The target is a BlaI/MecI/CopY family transcriptional regulator from Anaerobutyricum.

Target: MPRGKAKLTNSEREILETMWEYGESITATNLAKVSTSKTWKTSSVHLLINSLLNKDYIEVVGFEKTTKNYARKFQPVLPKTEFILTEILDAFNNSTGELFDSLIAMSSKEELISAKAKIEEKLK

Starting binder: SPEELEEQARRELEEILEMEPDNPEEAIEMFLEIFERQIRRLIRARRRGLISEEEFKKALKKAILTYQEFVKMYLERRKNQ

Here is the predicted structure of the unmutated complex.
């Protein structure tokens, strides 16, 4: 669902990277505080968060009590490694065959021998 | 698994009840946020082939019932105020 749908801006990508580095769910306020070298203005944090929510790149996973209200806590929908895999698959038009061909071409003989054993086990 | 997703959602909804939000409109919005996330998670799982259509329908129904359950519990607790 996130693959190949809406394009991320530079600021939106920075926010995702910050969330992955933070390692747990985060409020918009704390996100702005921990973002040290950002291309976006702090006043835009809620707009950027809403954009990422609408694009299904982040989700609400809890709430934190503030002085009089609550604050939403967010996290990325995918771990960083899975997100990178979706971008790679999109570049290959969701073709696992072309991805396998590329991986084989890039692999050492030792990696191919190990992969052959794993493939044979899976095919049983 | 759908069971793990449901258990996580129930814990989050219970945390909202424990917060005892004073404003009913805000409380219902918080329950709705968790419910909408559950729907999106189920849709993603179905599209990826991780669950069957039958598992999706069953989990969707359970998510709806869980949301309704927590709204009802919240409103009943508010009757004394």
């Amino acid at each position: 669902m996130p693959r190949g749908k809406a394009k991320l801006t530079n600021s939106e990508r920075e926010i995702l990277e910050t969330m992955w580095e933070y390692g747990e769910s985060i409020t918009a306020t704390n996100l702005a505080k921990v973002s040290t070298s950002k291309t976006w203005k702090t006043s835009s944090v809620h707009l950027l968060i809403n954009s990422l929510l609408n694009k299904d790149y982040i989700e609400v996973v809890g709430f934190e009590k503030t002085t009089k209200n609550y604050a939403r806590k967010f996290q990325p929908v995918l771990p960083k490694t899975e997100f990178i895999l979706t971008e790679i698959l999109d570049a290959f038009n969701n073709s696992t065959g072309e991805l396998f061909d590329s991986l084989i071409a890039m692999s050492s003989k030792e990696e191919l021998i190990s992969a052959k054993a794993k493939i044979e086990e899976k095919l049983k | 698994s759908p069971e793990e997703l449901e258990e996580q959602a129930r814990r989050e909804l219970e945390e909202i009840l424990e917060m005892e939000p004073d404003n009913p409109e805000e409380a219902i919005e918080m329950f709705l946020e968790i419910f909408e996330r559950q729907i999106r998670r189920l849709i993603r799982a179905r599209r990826r082939g991780l669950i069957s259509e039958e598992e999706f329908k069953k989990a969707l129904k359970k998510a709806i019932l869980t949301y309704q359950e927590f709204v009802k519990m919240y409103l009943e607790r508010r009757k004394n105020q």

The structures here are modelled, and each sequence change is judged by how a structure prediction model scores the interface, not by any measurement.

## Trial 1

The starting design is the first parent. What happens when its second helix takes three substitutions together, E26K, M30R and R40L?

Prediction: the three together are predicted to destabilize the complex, so the parent stays as it was. In the parent, Glu26 lightly touches the target's Asn69 and Tyr70, Met30 lies against the target's Phe63 and Tyr70, and Arg40 grazes the target's Leu53 and Asp56. For the variant, the model finds no placement it trusts, so the new contacts cannot be read. One plausible factor is Arg30, which puts a charge where a nonpolar side chain met two aromatic rings. The trial cannot separate the three effects.

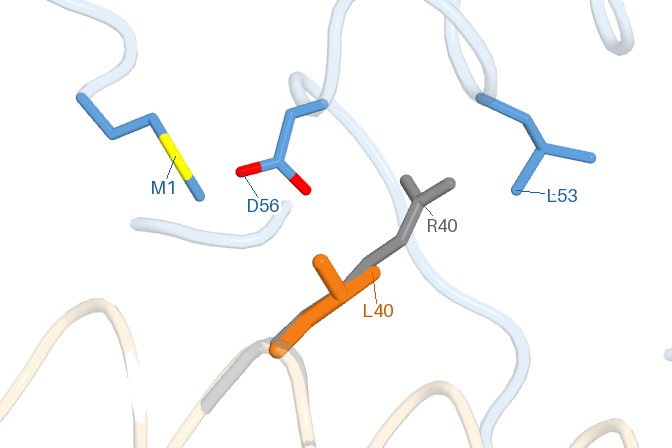
R40L laid onto the parent's pose, with the old side chain in gray, the new one in orange and the target's Met1, Leu53 and Asp56 in blue. Only one of the repeated predictions is pictured each time, with dashes for its possible hydrogen bonds; a bond that most other predictions lack is treated as absent in the text.

## Trial 2

How does the same parent respond to I16V in helix 1 combined with M30W and E33F in helix 2?

Prediction: the modelled interface deteriorates badly, and the parent is kept. Before the change, Ile16 and Met30 both rest on the target's Phe63, with Met30 also reaching the target's Tyr70. Glu33 sits against the target's Val60 and Phe63 and forms a salt bridge with the target's Arg72. Afterwards the model offers no reliable pose. Phe33 has no charge to pair with Arg72, which may be part of the problem, but the three substitutions were made together and their shares are unknown.

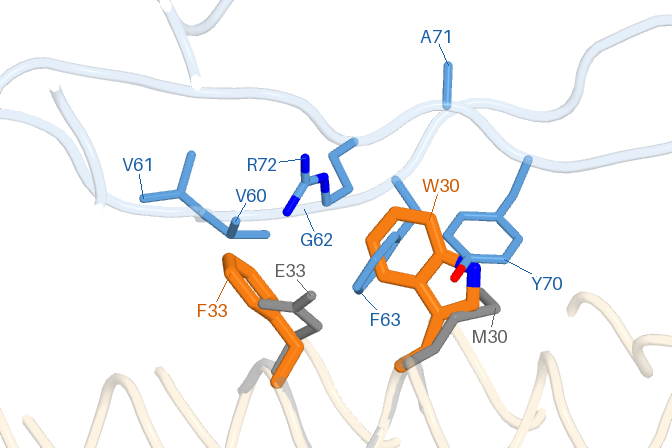
M30W and E33F laid onto the parent's pose, near the target's Val60, Val61, Gly62, Phe63, Tyr70, Ala71 and Arg72.

## Trial 3

What do E12L, in helix 1, and E26Q, at the start of helix 2, do to the parent as a pair?

Prediction: the modelled interaction gets stronger, and both substitutions are carried into a new parent. Glu12 had only a slight contact with the target's Val61, whereas Leu12 rests firmly on it. Glu26 had grazed the target's Asn69 and Tyr70, and Gln26 now hydrogen-bonds to Asn69. An uncharged amide probably suits that polar neighbor, though the gain belongs to the pair. Nearby, the binder's Arg37 picks up a salt bridge with the target's Glu59, while the binder's Arg44 loses its own to Glu59 and its contact with the target's Val77.

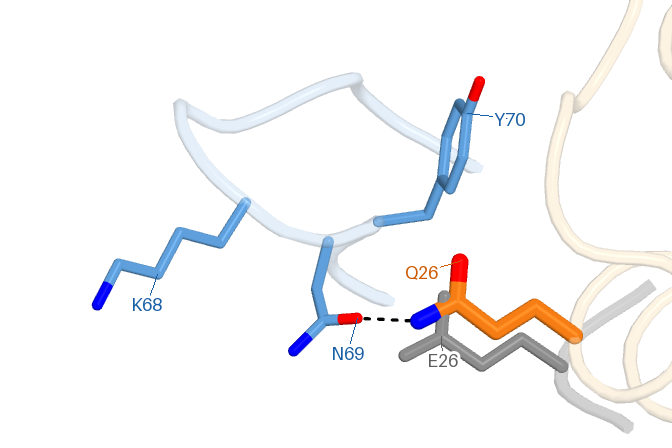
E26Q beside the target's Lys68, Asn69 and Tyr70.

## Trial 4

Helix 2 also carries Ile34. What does the single substitution I34Y do?

Prediction: the variant is far less likely to bind, by the model, and the parent remains unchanged. Ile34 makes light contact with the target's Val60 and Phe63. With Tyr34 the model no longer settles on a dependable pose, so no replacement contacts can be described. Tyrosine is larger than isoleucine and carries a polar hydroxyl, so crowding at this spot is a reasonable inference. Here, at least, the effect comes from one position.

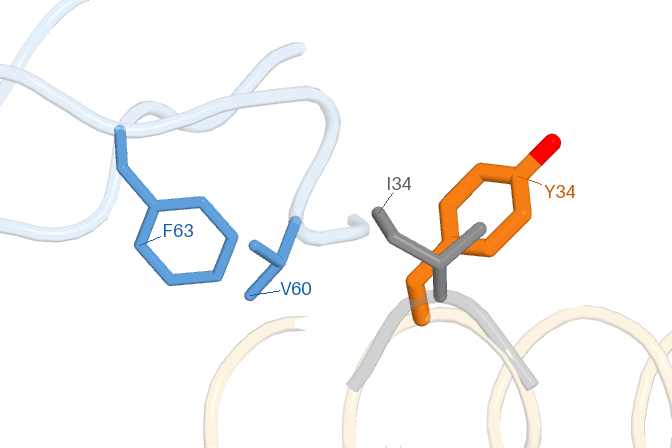
I34Y laid onto the parent's pose, near the target's Val60 and Phe63.

## Trial 5

What follows from M19L, near the end of helix 1?

Prediction: the strength of the modelled interaction is about the same, and the parent keeps Met19. Both side chains lie against the target's Phe63 and Tyr70. In the variant, the backbone of Leu19 also hydrogen-bonds to Tyr70, and the binder's Arg44 regains a salt bridge with the target's Glu59. Those additions bring no clear predicted benefit. The likely reason for the small effect is that one nonpolar side chain replaces another of similar size.

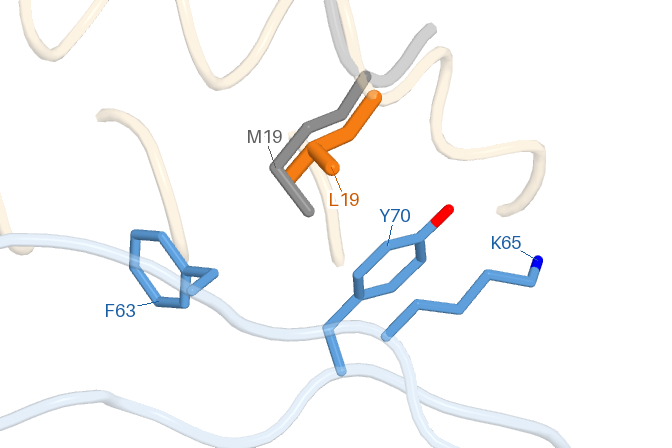
M19L beside the target's Phe63, Lys65 and Tyr70.

## Trial 6

Now three substitutions arrive together: L12E, which restores the starting residue in helix 1, E33D in helix 2 and Q68E in helix 3. Where do they leave the complex?

Prediction: the modelled interface improves, and all three go into the new parent. Glu12 makes only slight contact with the target's Val61, less than Leu12 did. Asp33 still lies against the target's Val60 and Phe63 and keeps the salt bridge with the target's Arg72, as expected when the negative charge is retained. Position 68 is away from the target before and after.

Other binder residues shift too. Met19 trades its contact with the target's Phe63 for a backbone hydrogen bond to Tyr70. Gln26 moves its hydrogen bond from the target's Asn69 to the backbone of Tyr70, and Arg37 exchanges its salt bridge with Glu59 for a hydrogen bond to the backbone of Val60. None of this shows which substitution brings the gain.

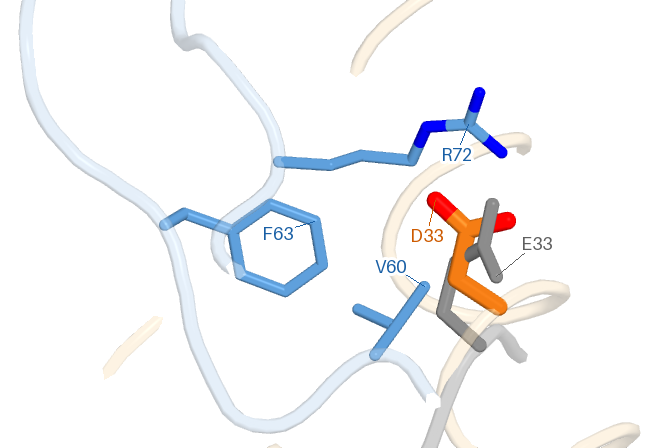
E33D beside the target's Val60, Phe63 and Arg72.

## Trial 7

Arg37 sits midway along helix 2. What does the single substitution R37T do?

Prediction: this substitution is predicted to stabilize the complex, and Thr37 enters the parent. Arg37 lay against the target's Glu59 and hydrogen-bonded to the backbone of Val60, and the much shorter Thr37 does both. A small polar side chain therefore seems sufficient here, and the parent had no salt bridge from this position left to lose. Around it, the binder's Glu12 now rests on the target's Val61, and Met19 lies against the target's Phe63 and Glu64 but gives up its backbone hydrogen bond to Tyr70. Gln26 loses its hydrogen bond to the backbone of Tyr70.

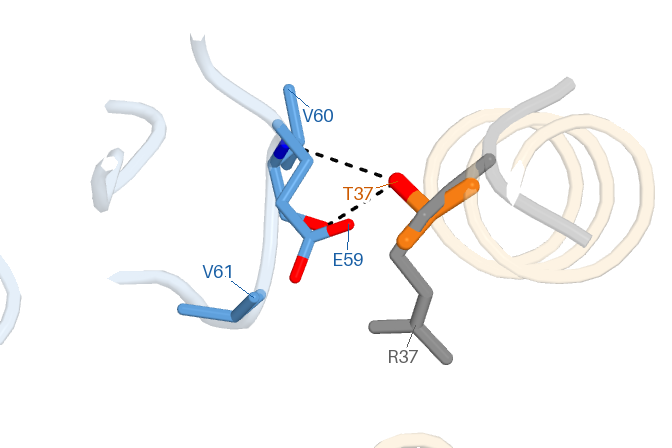
R37T beside the target's Glu59, Val60 and Val61.

## Trial 8

What is the effect of T66I and M73E, both in helix 3 of the binder?

Prediction: the modelled interface neither improves nor deteriorates to any clear degree, and the parent is retained. Neither position has lasting contact with the target, whether in the old form or the new. That distance is the probable reason why even a nonpolar-to-charged change at 73 leaves the interface much as it was.

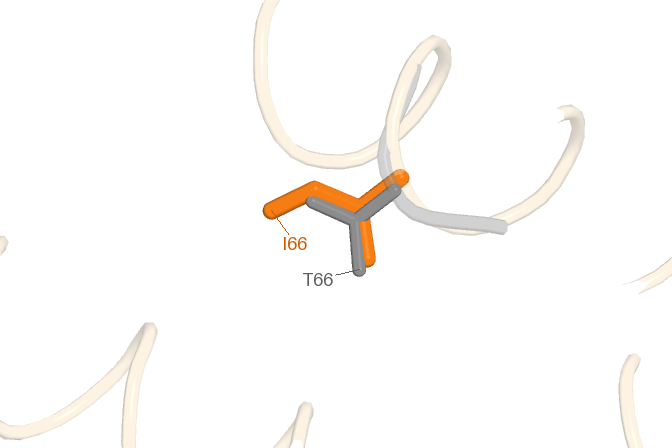
T66I in close-up, with no target residue near enough to be drawn.

## Trial 9

Glu20 lies in the loop between helices 1 and 2. How does the complex respond to E20G?

Prediction: the substitution is predicted to destabilize the complex, and Glu20 stays in the parent. Glu20 has no steady contact with the target, while Gly20 just reaches the target's Tyr70. Around it, Met19 loses its contacts with the target's Phe63 and Glu64 and gains a backbone hydrogen bond to Tyr70. The binder's Gln26 returns to Asn69 and the backbone of Tyr70, and Glu12 moves off Val61. The contacts record a rearrangement but do not say why the result is worse.

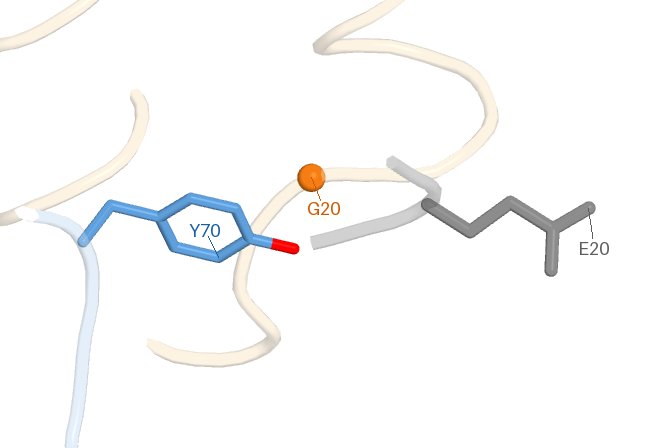
E20G beside the target's Tyr70.

## Trial 10

What if the charged Arg40 of helix 2 becomes aromatic, through R40W alone?

Prediction: the variant is about as likely to bind as the parent, by the model, so Arg40 is kept. Arg40 forms a salt bridge with the target's Asp56. Trp40 gives that up and instead lies across the target's Met1, Pro2 and Arg3. The broad new contact may offset the lost charge pair. The binder's Glu36 also gains a salt bridge with the target's Arg3, while the binder's Arg44 ends up near that same arginine, like charge facing like.

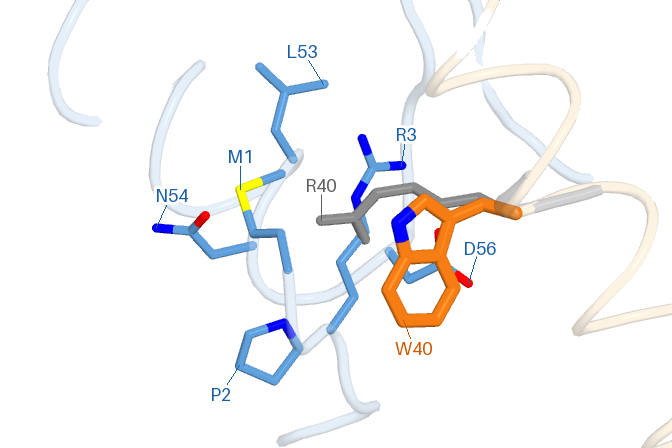
R40W beside the target's Met1, Pro2, Arg3, Leu53, Asn54 and Asp56.

## Trial 11

How does the parent fare with I16M in helix 1 and R41N and R48K in helix 2?

Prediction: the modelled interaction gets far weaker, and none of the three is adopted. In the parent, Ile16 rests on the target's Phe63, Arg41 forms a salt bridge with the target's Glu59, and Arg48 lightly touches the target's Leu78 and Glu82. The model gives no trustworthy pose for the variant. Asn41 is neutral and cannot form Arg41's salt bridge, a likely contributor, but the trial does not isolate it.

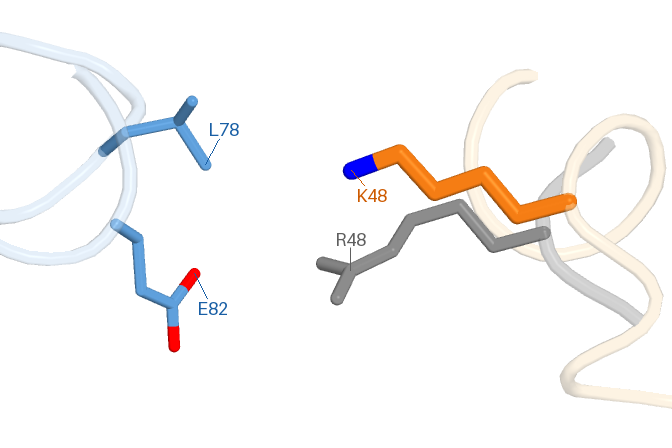
R48K laid onto the parent's pose, near the target's Leu78 and Glu82.

## Trial 12

What do Q8G and E12D, both in helix 1, do together?

Prediction: there is little change in the predicted stability of the complex, and the parent stands. Gln8 had a slight contact with the target's Gln75, which Gly8 lacks. Glu12 rested on the target's Val61, and the shorter Asp12 only grazes it. Elsewhere, Met19 leaves the target's Glu64 but gains a backbone hydrogen bond to Tyr70, Gln26 loses its hydrogen bond to Asn69, and Ile34 moves off Val60. The contacts look thinner overall, and they do not explain why the outcome holds level.

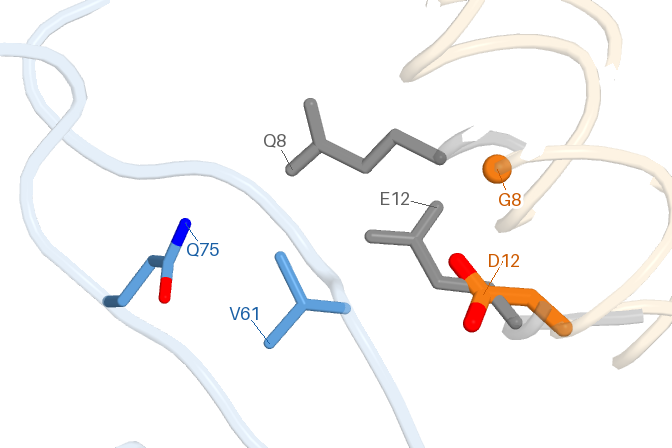
Q8G and E12D beside the target's Val61 and Gln75.

## Trial 13

What does M73E do in helix 3 when it is made alone?

Prediction: the modelled interaction is essentially as strong as before, and the parent keeps Met73. Neither Met73 nor Glu73 has lasting contact with the target. Changing the charge here probably matters little to the interface because the position lies away from it.

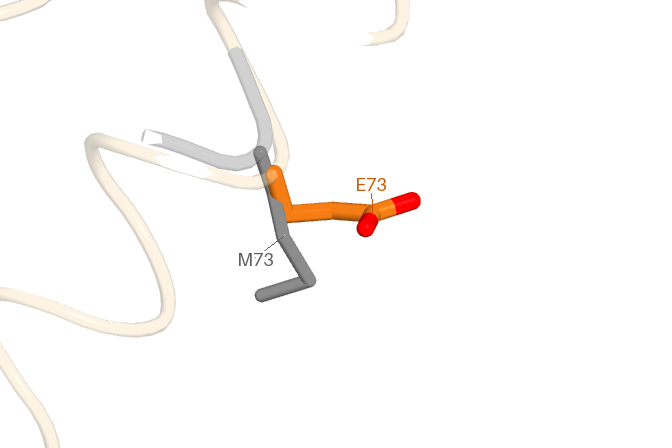
M73E in close-up, with no target residue near enough to be drawn.

## Trial 14

What happens when E20R, in the loop, is joined by R40K, in helix 2?

Prediction: the pair is predicted to destabilize the complex severely, and the parent is unchanged. Neither Glu20 nor Arg20 holds a contact with the target. Lys40 keeps the positive charge of Arg40 but only lightly touches the target's Leu53 and Asp56, without the salt bridge to Asp56. Losing that bridge is a doubtful explanation by itself, since R40W also loses it at no clear cost. Met19 and Ile34 also leave the target's Glu64 and Val60, and Met19 gains a backbone hydrogen bond to Tyr70.

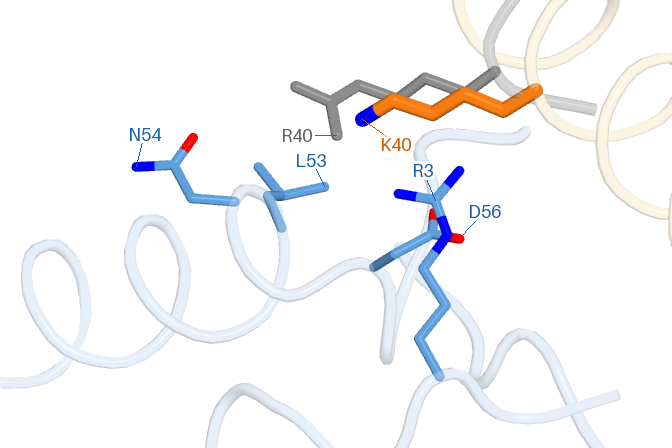
R40K beside the target's Arg3, Leu53, Asn54 and Asp56.

## Trial 15

What does E20Y, a single substitution in the same loop, do?

Prediction: the variant is much less likely to bind, by the model, and Glu20 remains. Glu20 has no steady contact with the target, and the model cannot place the Tyr20 variant with confidence. The contacts therefore give no direct reason. All three replacements tried here, glycine, arginine and tyrosine, remove the negative charge, so that charge may matter, though arginine was tested only alongside R40K.

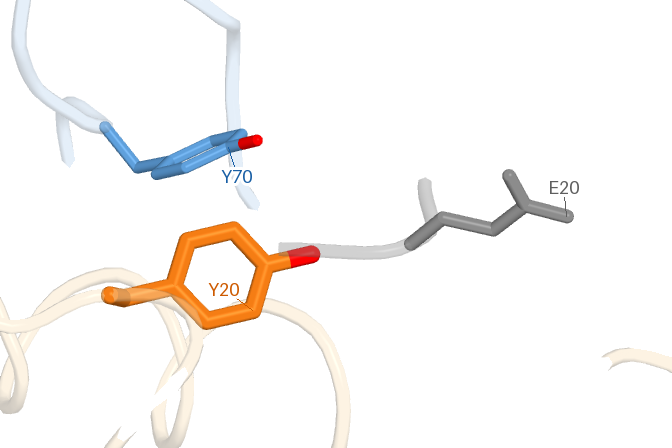
E20Y laid onto the parent's pose, near the target's Tyr70.

## Trial 16

Arg44 lies further along helix 2. How does R44N affect the complex?

Prediction: the modelled interface deteriorates sharply, and Arg44 is kept. Arg44 lies against the target's Asp56 and Val77 and forms salt bridges with both Asp56 and Glu59. Asn44 retains none of this and merely brushes the target's Pro2. The likely reason is simple: asparagine is shorter and has no positive charge to offer two acidic residues. Because this substitution stands alone, the large loss can be assigned to position 44.

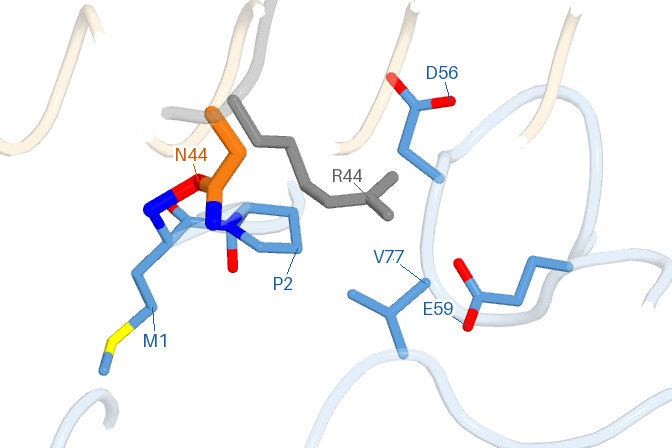
R44N beside the target's Met1, Pro2, Asp56, Glu59 and Val77.

## Trial 17

What comes of M19L when it is paired with N23D in the loop?

Prediction: the complex is predicted to be about as stable as before, and neither substitution is taken up. Met19 rests on the target's Phe63, Glu64 and Tyr70, and Leu19 keeps Phe63 and Tyr70 but not Glu64. Position 23 has no steady contact with the target in either form. Again, one nonpolar side chain probably stands in well enough for another.

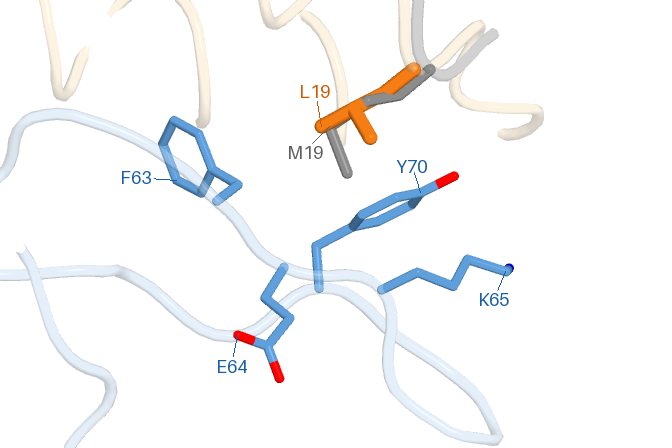
M19L beside the target's Phe63, Glu64, Lys65 and Tyr70.

## Trial 18

What do M19Y in helix 1 and Q26H and R40I in helix 2 do in combination?

Prediction: the modelled interaction becomes far weaker, and the parent is left intact. In it, Met19 lies against the target's Phe63, Glu64 and Tyr70, Gln26 hydrogen-bonds to Asn69 and rests on Tyr70, and Arg40 forms a salt bridge with Asp56. The model has no reliable pose for the variant. Tyr19, bulkier and more polar than methionine or the tolerated leucine, may fit poorly, but the three effects remain tangled.

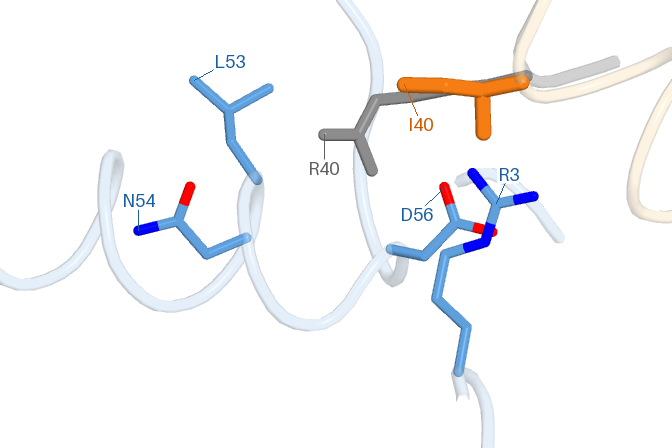
R40I laid onto the parent's pose, near the target's Arg3, Leu53, Asn54 and Asp56.

## What this target wants from a binder

The best design is the parent formed in trial 7. It differs from the start by E26Q, E33D, R37T and Q68E, and is predicted to bind far more strongly.

Final binder: SPEELEEQARRELEEILEMEPDNPEQAIEMFLDIFETQIRRLIRARRRGLISEEEFKKALKKAILTYEEFVKMYLERRKNQ

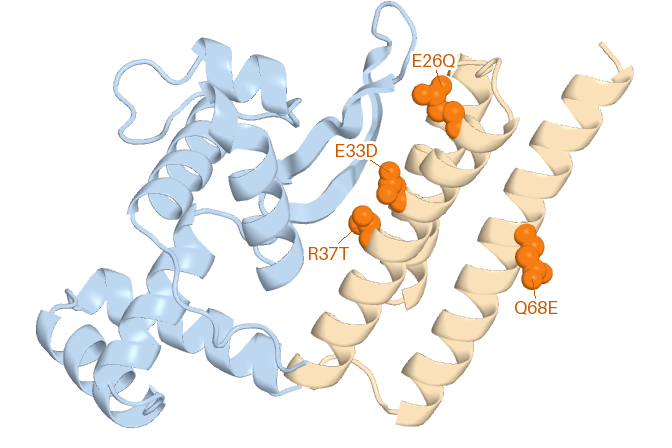
The whole final complex, with the target in pale blue, the binder in pale orange and the side chains that differ from the start as orange spheres.

The predictions favor a nonpolar patch on the binder facing the target's Val60, Val61, Phe63 and Tyr70. Ile16, Met19, Met30 and Ile34 supply it. Leucine serves about as well as methionine at 19, while tyrosine at 34 is strongly disfavored. Changes at 16 and 30 appear only in combinations that fare worse, so caution there is sensible but unproven.

The target's acidic Asp56 and Glu59 favor positive charge opposite them. Arg44 has the clearest support, and Arg41 probably helps. Arg40 is less strict, since tryptophan alone does about as well. Not every arginine near Glu59 is needed: at 37, a small polar threonine is predicted to be better.

At 33, aspartate suits a place beside Val60 and Phe63. Its charge may also help near the target's Arg72, although the final model shows no salt bridge there. At 26, glutamine matches the polar Asn69, with its benefit seen only alongside E12L. Position 12 is tolerant, with glutamate, leucine and aspartate all appearing in designs that hold level or improve.

Finally, the predictions favor leaving Glu20 alone, even though it has no steady contact with the target. The helix 3 positions tested lie away from the interface, and changes at 66 and 73 make little difference.